# Substitutions in a minibinder against a CGNR zinc finger protein

The surface that the binder covers on its target, a CGNR zinc finger domain-containing protein from Microbacteriaceae, is built from strands, loops and parts of helices. It mixes leucine, tyrosine and histidine side chains with acidic and basic ones.

Target sequence: MNIPHTTATTPVLLDLVNSRLVLAEAIYDELGDDAAASAWLRAHGGSGSTAEVEGARRAREAFVPFLRGEASAEVFEPWLSAMHQSASLADGRLVWSLTADDEHVIGVRALTEWDALQSATGSRIRPCANPECQHFLVDHSKANSRKWHSMDSCGNRMKSRRHYARSKELAS

Starting binder, a helical minibinder of 63 residues: GKEEEIEVIEEFRQMFEELGVDMEDEVDDIVDFLKNEKDEEYRARAFRFAVAKYSKILAEAAQ

Structure prediction before any mutation:
């Protein structure tokens, strides 16, 4: 299985780690239903096979805690062991391809994307600084210092929640 | 936009009510999220999550 260096499809890492949303006690998971997960993978340039669906779920289970600083890079060992490089000749030139089986291809694609998001000032992909927010963000700016996926959605919520909690304490 | 998204979710609420499917708390929560989420991409994603889930629940309830 070849992993393209450039793709016309939506990058997979950010969508993968943002594929689950919990509101109160309701769970919305794009990878929860097998048919939905297969369709999601095909929309991201995958085959949508059963092995690929299971692999995507495991990759999410590794990336989410890793990006939150809750797990070490050791979680990626299965994908590092499963990736291989090979070469072919096309138009008189060497063409290098990164390959992995269906079980690992999504995690390997995500790792390649994660690697490209590392910079001199740190990783460009990170969780929103609001501890109640589940959203991961990518900061493409020069400063690479964005804390919230949206100031209006999370920054202002933190300010409003502090005000509400203070008002409730004073009323008791 | 946000207003159309909320209207679609409220249509699901009515269909749940007509079929006797108790989704009131969950629909309240997603509507509140859509009203307050200013990040358009994240709001649209949450809307698509809800539509996919609710469509499946309705299809199963109608069988």

All structures and outcomes are computed predictions, and none comes from an assay. Each variant carries substitutions in the binder and is compared with its parent, the best design up to that point.

## Binder helices 2 and 3 and their connecting loop

The first variant is p.Phe33Val + p.Asp39Gly + p.Tyr42Phe + p.Tyr54His. The starting design cannot be placed reliably on the target, so the original residues have no assignable contacts. Relative to the parent, the combination makes the predicted interaction weaker. Its placement is also uncertain, leaving the loss unexplained.

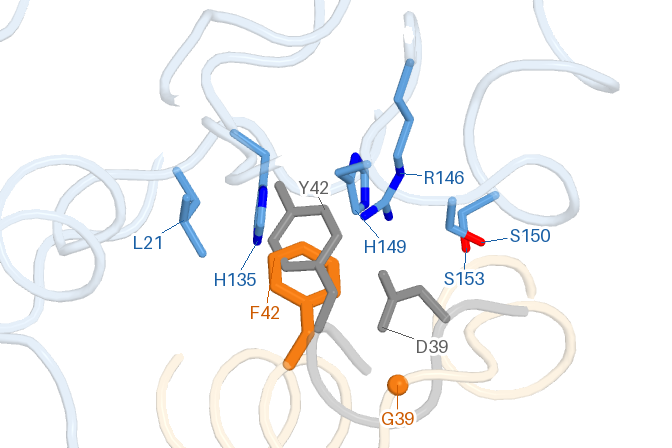
Binder substitutions p.Tyr42Phe and p.Asp39Gly near target Leu21, His135, Arg146 and His149, with old side chains gray, new ones orange and target residues blue. These views use one predicted model apiece and draw its polar contacts as dashes; only those that persist from model to model count as bonds in the text.

When p.Ala44Ser is introduced into helix 3 of the same parent, modelled binding is essentially unchanged. The added hydroxyl leaves the binder without a defined position, and it is not retained.

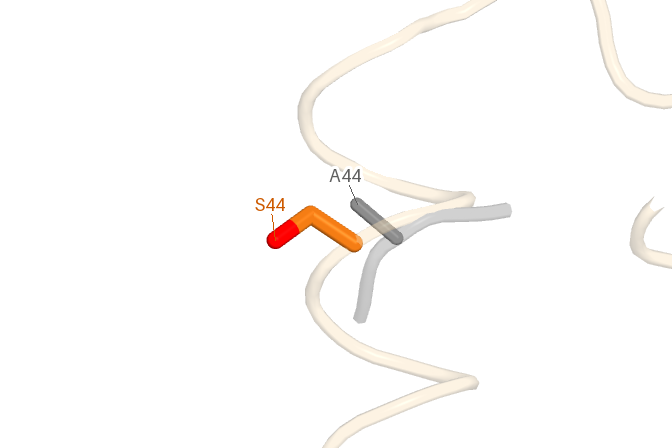
Binder substitution p.Ala44Ser, with no target residue near enough to draw.

For p.Ile30Leu, which moves a side-chain branch in helix 2, binding is expected to hold. The complex remains poorly defined, and the starting design stays the parent.

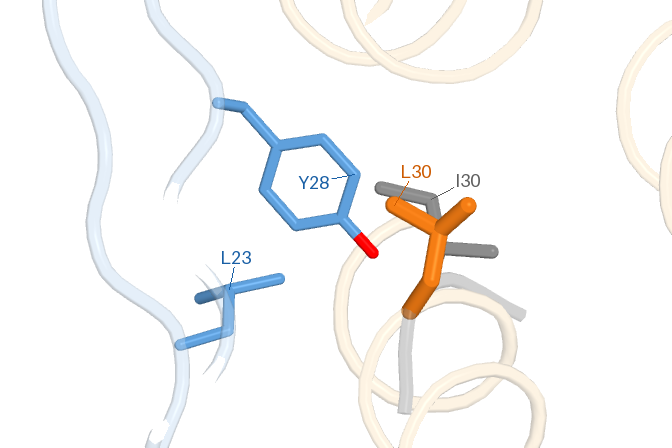
Binder substitution p.Ile30Leu with target Leu23 and Tyr28.

Applied alone, p.Phe33Val in helix 2 makes the predicted interaction stronger. The binder now settles into a defined position, with its Val33 against target Leu23, and this variant becomes the parent. A smaller side chain may let the helix approach where a phenyl ring obstructs it. The first variant's other three substitutions evidently outweigh this benefit as a group.

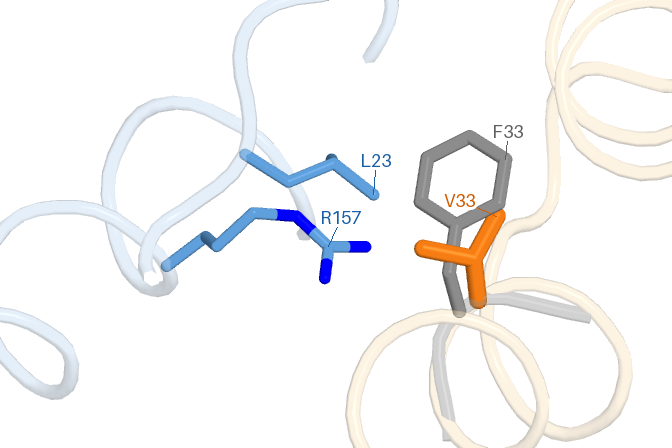
Binder substitution p.Phe33Val, with the two binders superimposed beside target Leu23 and Arg157.

## Charged contacts and target Leu21

The variant p.Glu26Asn + p.Asp32Glu + p.Glu41Asn + p.Lys56Tyr alters four charged residues. Binder Glu26 touches target Glu25 and Ala26 and hydrogen-bonds to target Tyr28. Binder Asp32 and Lys56 form salt bridges with target Arg157 and Asp33, respectively, and binder Glu41 lies near target Asp15. When the set is introduced, modelled binding is greatly weakened, and the binder loses its defined position. Disrupted polar pairing is a plausible cause, but no substitution can be singled out.

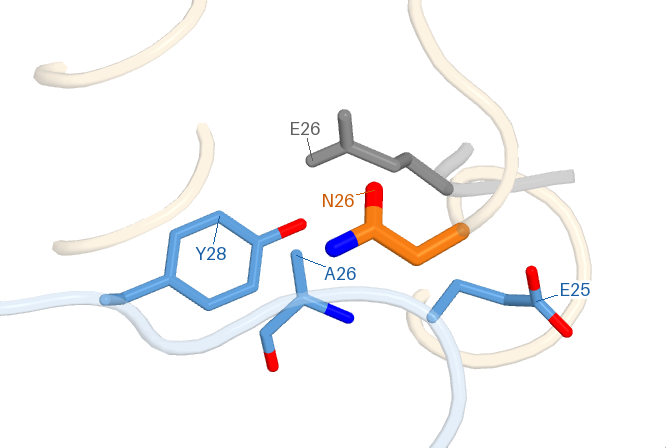
Binder substitution p.Glu26Asn, overlaid on the parent complex with target Glu25, Ala26 and Tyr28.

For p.Glu41Arg, which reverses the helix 3 charge lying next to target Asp15, the model expects binding to fall sharply. No reliable placement remains. Replacing a like-charge pair with opposite charges would ordinarily help, so the contacts do not explain this result.

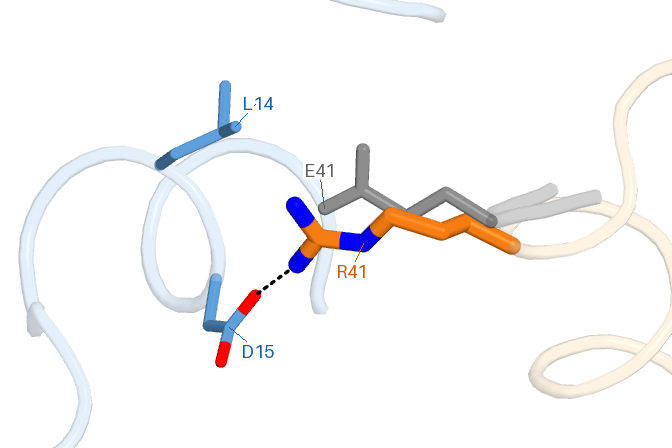
Binder substitution p.Glu41Arg with target Leu14 and Asp15.

Binder Ala46, in helix 3, only grazes target Leu21. Relative to the parent, p.Ala46Val makes the computed interaction weaker. Val46 rests more fully on that leucine, but binder Asp29 loses its packing against target Leu23. Valine branches close to the backbone and may fit awkwardly here, disturbing the neighbouring helix.

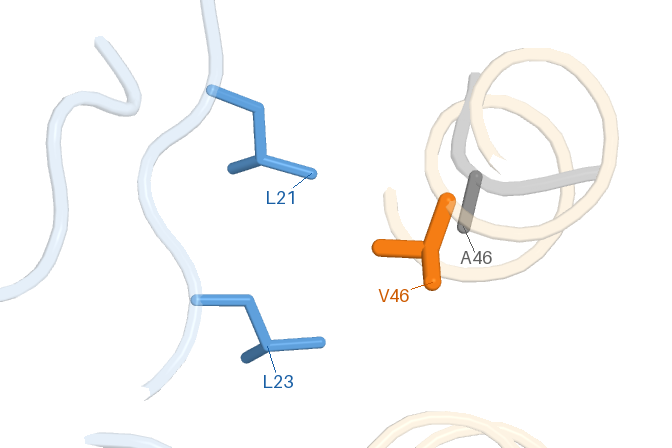
Binder substitution p.Ala46Val with target Leu21 and Leu23.

The variant p.Asp29Glu + p.Glu41Phe + p.Tyr42Phe + p.Lys53Ser spans both helices. Binder Asp29 touches target Leu23 and Glu25, hydrogen-bonds to the backbone of target Ala24 and Glu25, and pairs with target Arg161. Binder Glu41 is near target Asp15, binder Tyr42 meets target Leu21, His135 and His149, and binder Lys53 lies against target Tyr28. When all four are replaced, predicted binding is severely weakened. The complex becomes uncertain, and the loss cannot be divided among the substitutions.

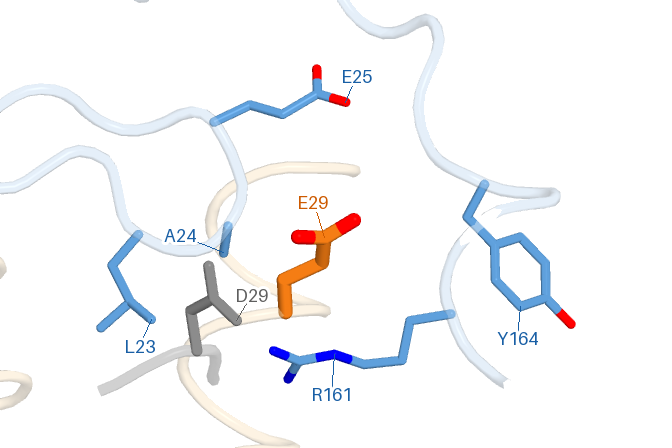
Binder substitution p.Asp29Glu with target Leu23, Ala24, Glu25 and Arg161.

## Binder helix 3 along the target strands and histidines

Binder Phe49 covers target Ser19, Arg20, Leu21, Tyr28 and Glu30. For p.Phe49Met, the model expects binding to rise substantially. Met49 touches the same residues, while binder Glu26 gains packing against target Tyr28. A flexible hydrophobic chain probably follows this surface better than a rigid ring. The substitution joins p.Phe33Val in the parent.

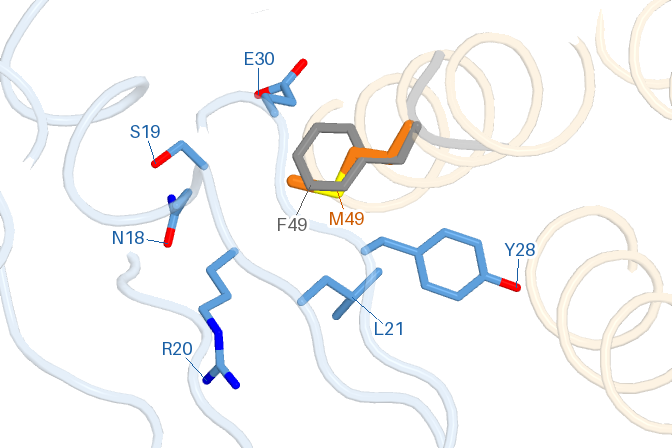
Binder substitution p.Phe49Met with target Ser19, Arg20, Leu21, Tyr28 and Glu30.

In this parent, binder Lys53 lies against target Tyr28 and hydrogen-bonds to the backbone of target Ile27. The substitution p.Lys53Arg makes the predicted interaction much weaker. Arginine keeps the tyrosine contact but loses the hydrogen bond. Binder Val33, Met49 and Tyr54 also lose packing against target Leu23, Arg20 and Tyr28, respectively. Because the charge is conserved, the shape of lysine's compact tip seems to matter.

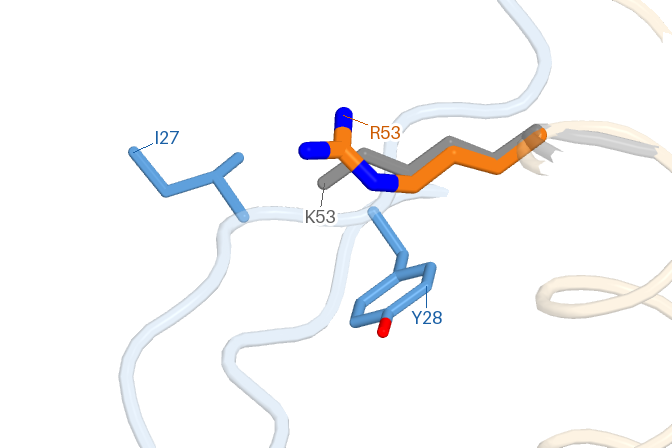
Binder substitution p.Lys53Arg, with the two binders superimposed beside target Ile27 and Tyr28.

Binder Tyr42 rests against target Leu21, His135 and His149. When p.Tyr42Ser is introduced, modelled binding is weakened. Serine hydrogen-bonds to target His149, but the ring's packing disappears and the binder shifts. Binder Val33 leaves target Leu23, and binder Asp39 loses a salt bridge with target Arg146. The ring may therefore help to hold the whole binder in place.

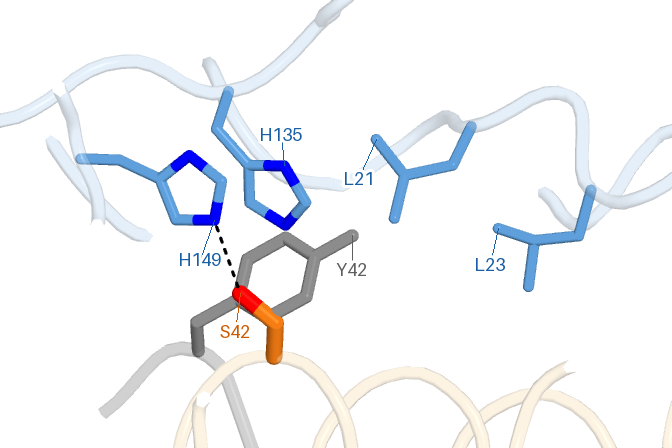
Binder substitution p.Tyr42Ser with target Leu21, Leu23, His135 and His149.

For p.Tyr42Trp, which enlarges the same ring, binding is expected to fall. Tryptophan keeps both target histidines but exchanges target Leu21 for Asn18. Together with the serine result, this suggests a site suited to the size and shape of tyrosine.

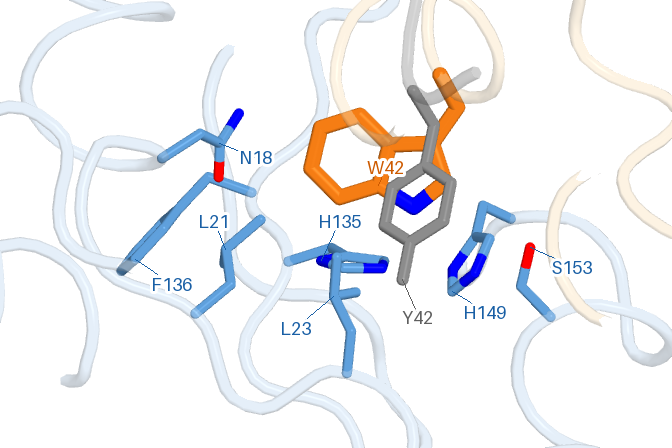
Binder substitution p.Tyr42Trp with target Asn18, Leu21, His135 and His149.

The substitution p.Met49Tyr replaces the methionine lying across the patch around target Leu21 and Tyr28. Relative to the parent, it makes the computed interaction far weaker, and the binder can no longer be placed with confidence. Both aromatic residues tried here thus trail methionine, and tyrosine's hydroxyl may add crowding or a cost of burial.

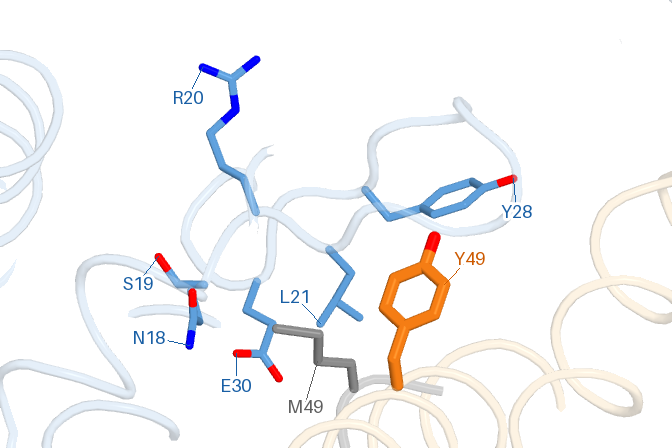
Binder substitution p.Met49Tyr with target Ser19, Arg20, Leu21, Tyr28 and Glu30.

Binder Ala46 still makes only glancing contact with target Leu21. When p.Ala46Leu is introduced, predicted binding is improved. Leu46 reaches target Tyr28 and is carried forward. Leucine is longer than valine, branches farther from the backbone and suits a helix better, which may explain their opposite outcomes.

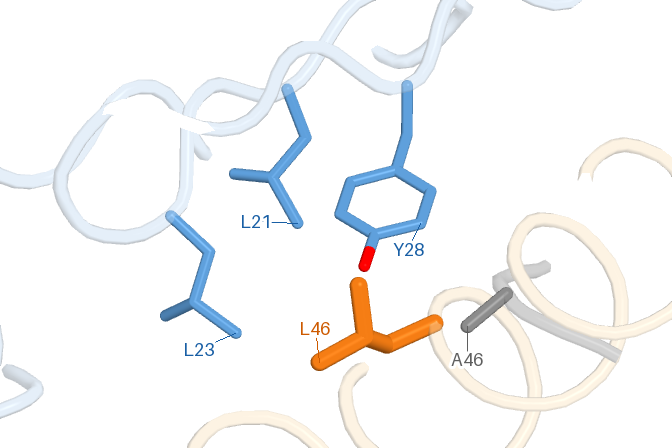
Binder substitution p.Ala46Leu with target Leu21, Leu23 and Tyr28.

## Binder helix 2 beside target Leu23

The next variant is p.Glu5Met + p.Glu26Val + p.Ile30Leu + p.Val33Ala. Binder Glu5, in helix 1, has no persistent target contact. Binder Glu26 touches target Ala26 and Tyr28, hydrogen-bonding to the latter. Binder Ile30 meets target Leu23 and Tyr28, and binder Val33 meets target Leu23 and Met158. For this combination, the model expects binding to rise, and all four substitutions enter the parent.

Binder Met5 likewise makes no lasting contact. Binder Val26 retains only target Ala26, binder Leu30 keeps both partners, and binder Ala33 retains only target Leu23. New hydrogen bonds join the backbone of binder Lys38 to target Ser153, and binder Tyr42 to the backbone of target Phe136. Binder Asp25 loses a salt bridge with target Arg162, while binder Asp29 and Asp32 lose packing against target Leu23 and Met158, respectively. Smaller side chains on helix 2 may let the adjoining loop seat better, although the gain belongs to the set as a whole.

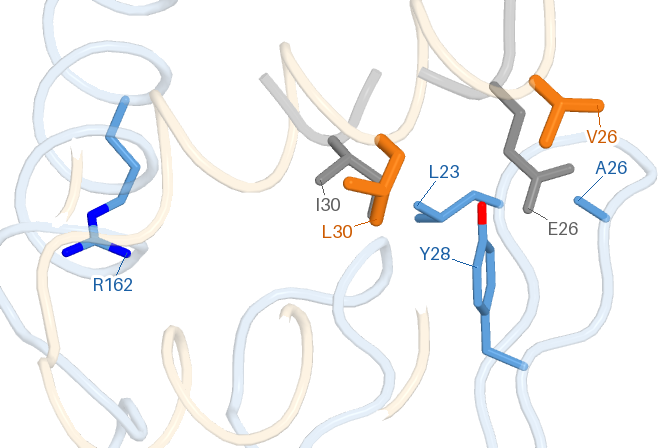
Binder substitutions p.Glu26Val and p.Ile30Leu with target Leu23, Ala26, Tyr28 and Arg162.

## Polar contacts at target Asp152 and Asp15

Binder Lys38, in the loop, touches target Asp152 and hydrogen-bonds through its backbone to target Ser153. Relative to the parent, p.Lys38Glu makes the predicted interaction neither stronger nor weaker. Glutamate preserves both contacts, suggesting that the backbone matters more here than the charge. The parent keeps lysine.

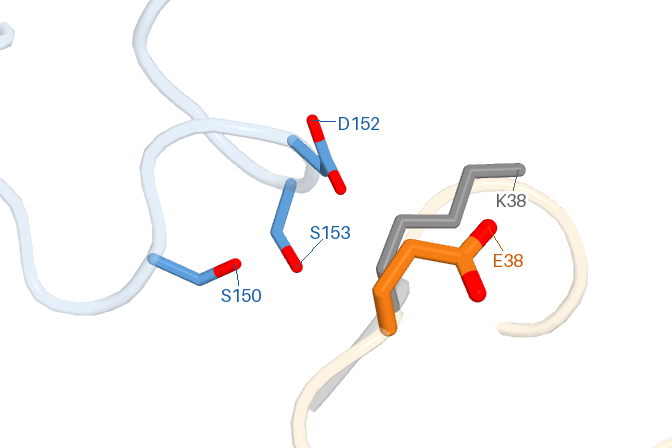
Binder substitution p.Lys38Glu with target Ser150, Asp152 and Ser153.

Binder Arg45, in helix 3, forms a salt bridge with target Asp15 and leans on target Asn18. When p.Arg45Glu is introduced, modelled binding is greatly weakened, and no dependable complex remains. The reversal probably turns attraction into repulsion at an aspartate that already has binder Glu41 nearby.

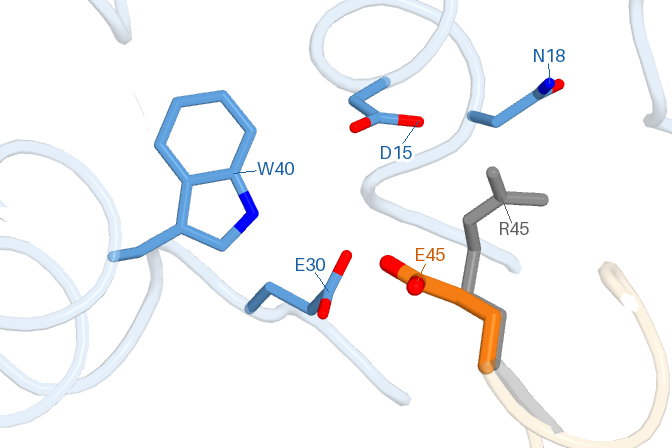
Binder substitution p.Arg45Glu, overlaid on the parent complex with target Asp15, Asn18, Glu30 and Trp40.

## The whole interface

The best design differs from the start by p.Glu5Met + p.Glu26Val + p.Ile30Leu + p.Phe33Ala + p.Ala46Leu + p.Phe49Met. Its interface is modelled with confidence, and its predicted binding is far stronger than that of the starting design.

Final sequence: GKEEMIEVIEEFRQMFEELGVDMEDVVDDLVDALKNEKDEEYRARLFRMAVAKYSKILAEAAQ

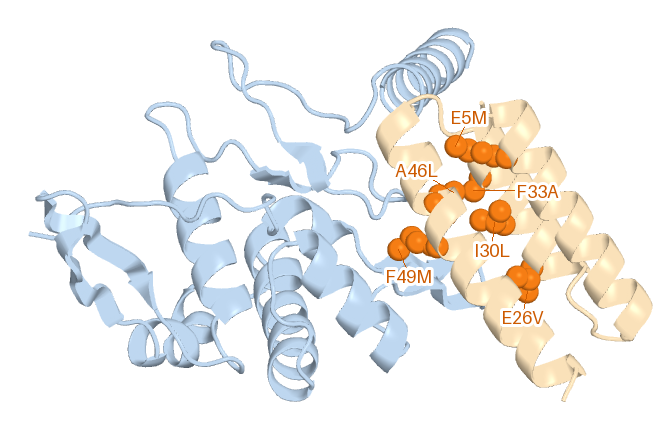
The final complex, with the target pale blue, the binder pale orange and side chains that differ from the start as orange spheres.

The predictions favor a binder that covers target Leu21, Leu23 and Tyr28 with well-fitted, largely nonaromatic side chains: flexible methionine at binder position 49, leucine at 46 and a small hydrophobic residue at 33. Binder Val26, Leu30 and Ala33 are favored only as part of a combination.

Around this patch, the predictions favor keeping binder Tyr42 against target His135 and His149, binder Arg45 paired with target Asp15, and binder Lys53 bonded to the backbone of target Ile27. Binder Glu37, Tyr54 and Lys56 add polar contacts that are not tested individually, while position 38 accepts either lysine or glutamate.

The binder choices that the predictions disfavor are phenylalanine at 33, phenylalanine or tyrosine at 49, valine at 46, serine or tryptophan at 42, arginine at 53, and charge reversal at 41 or 45.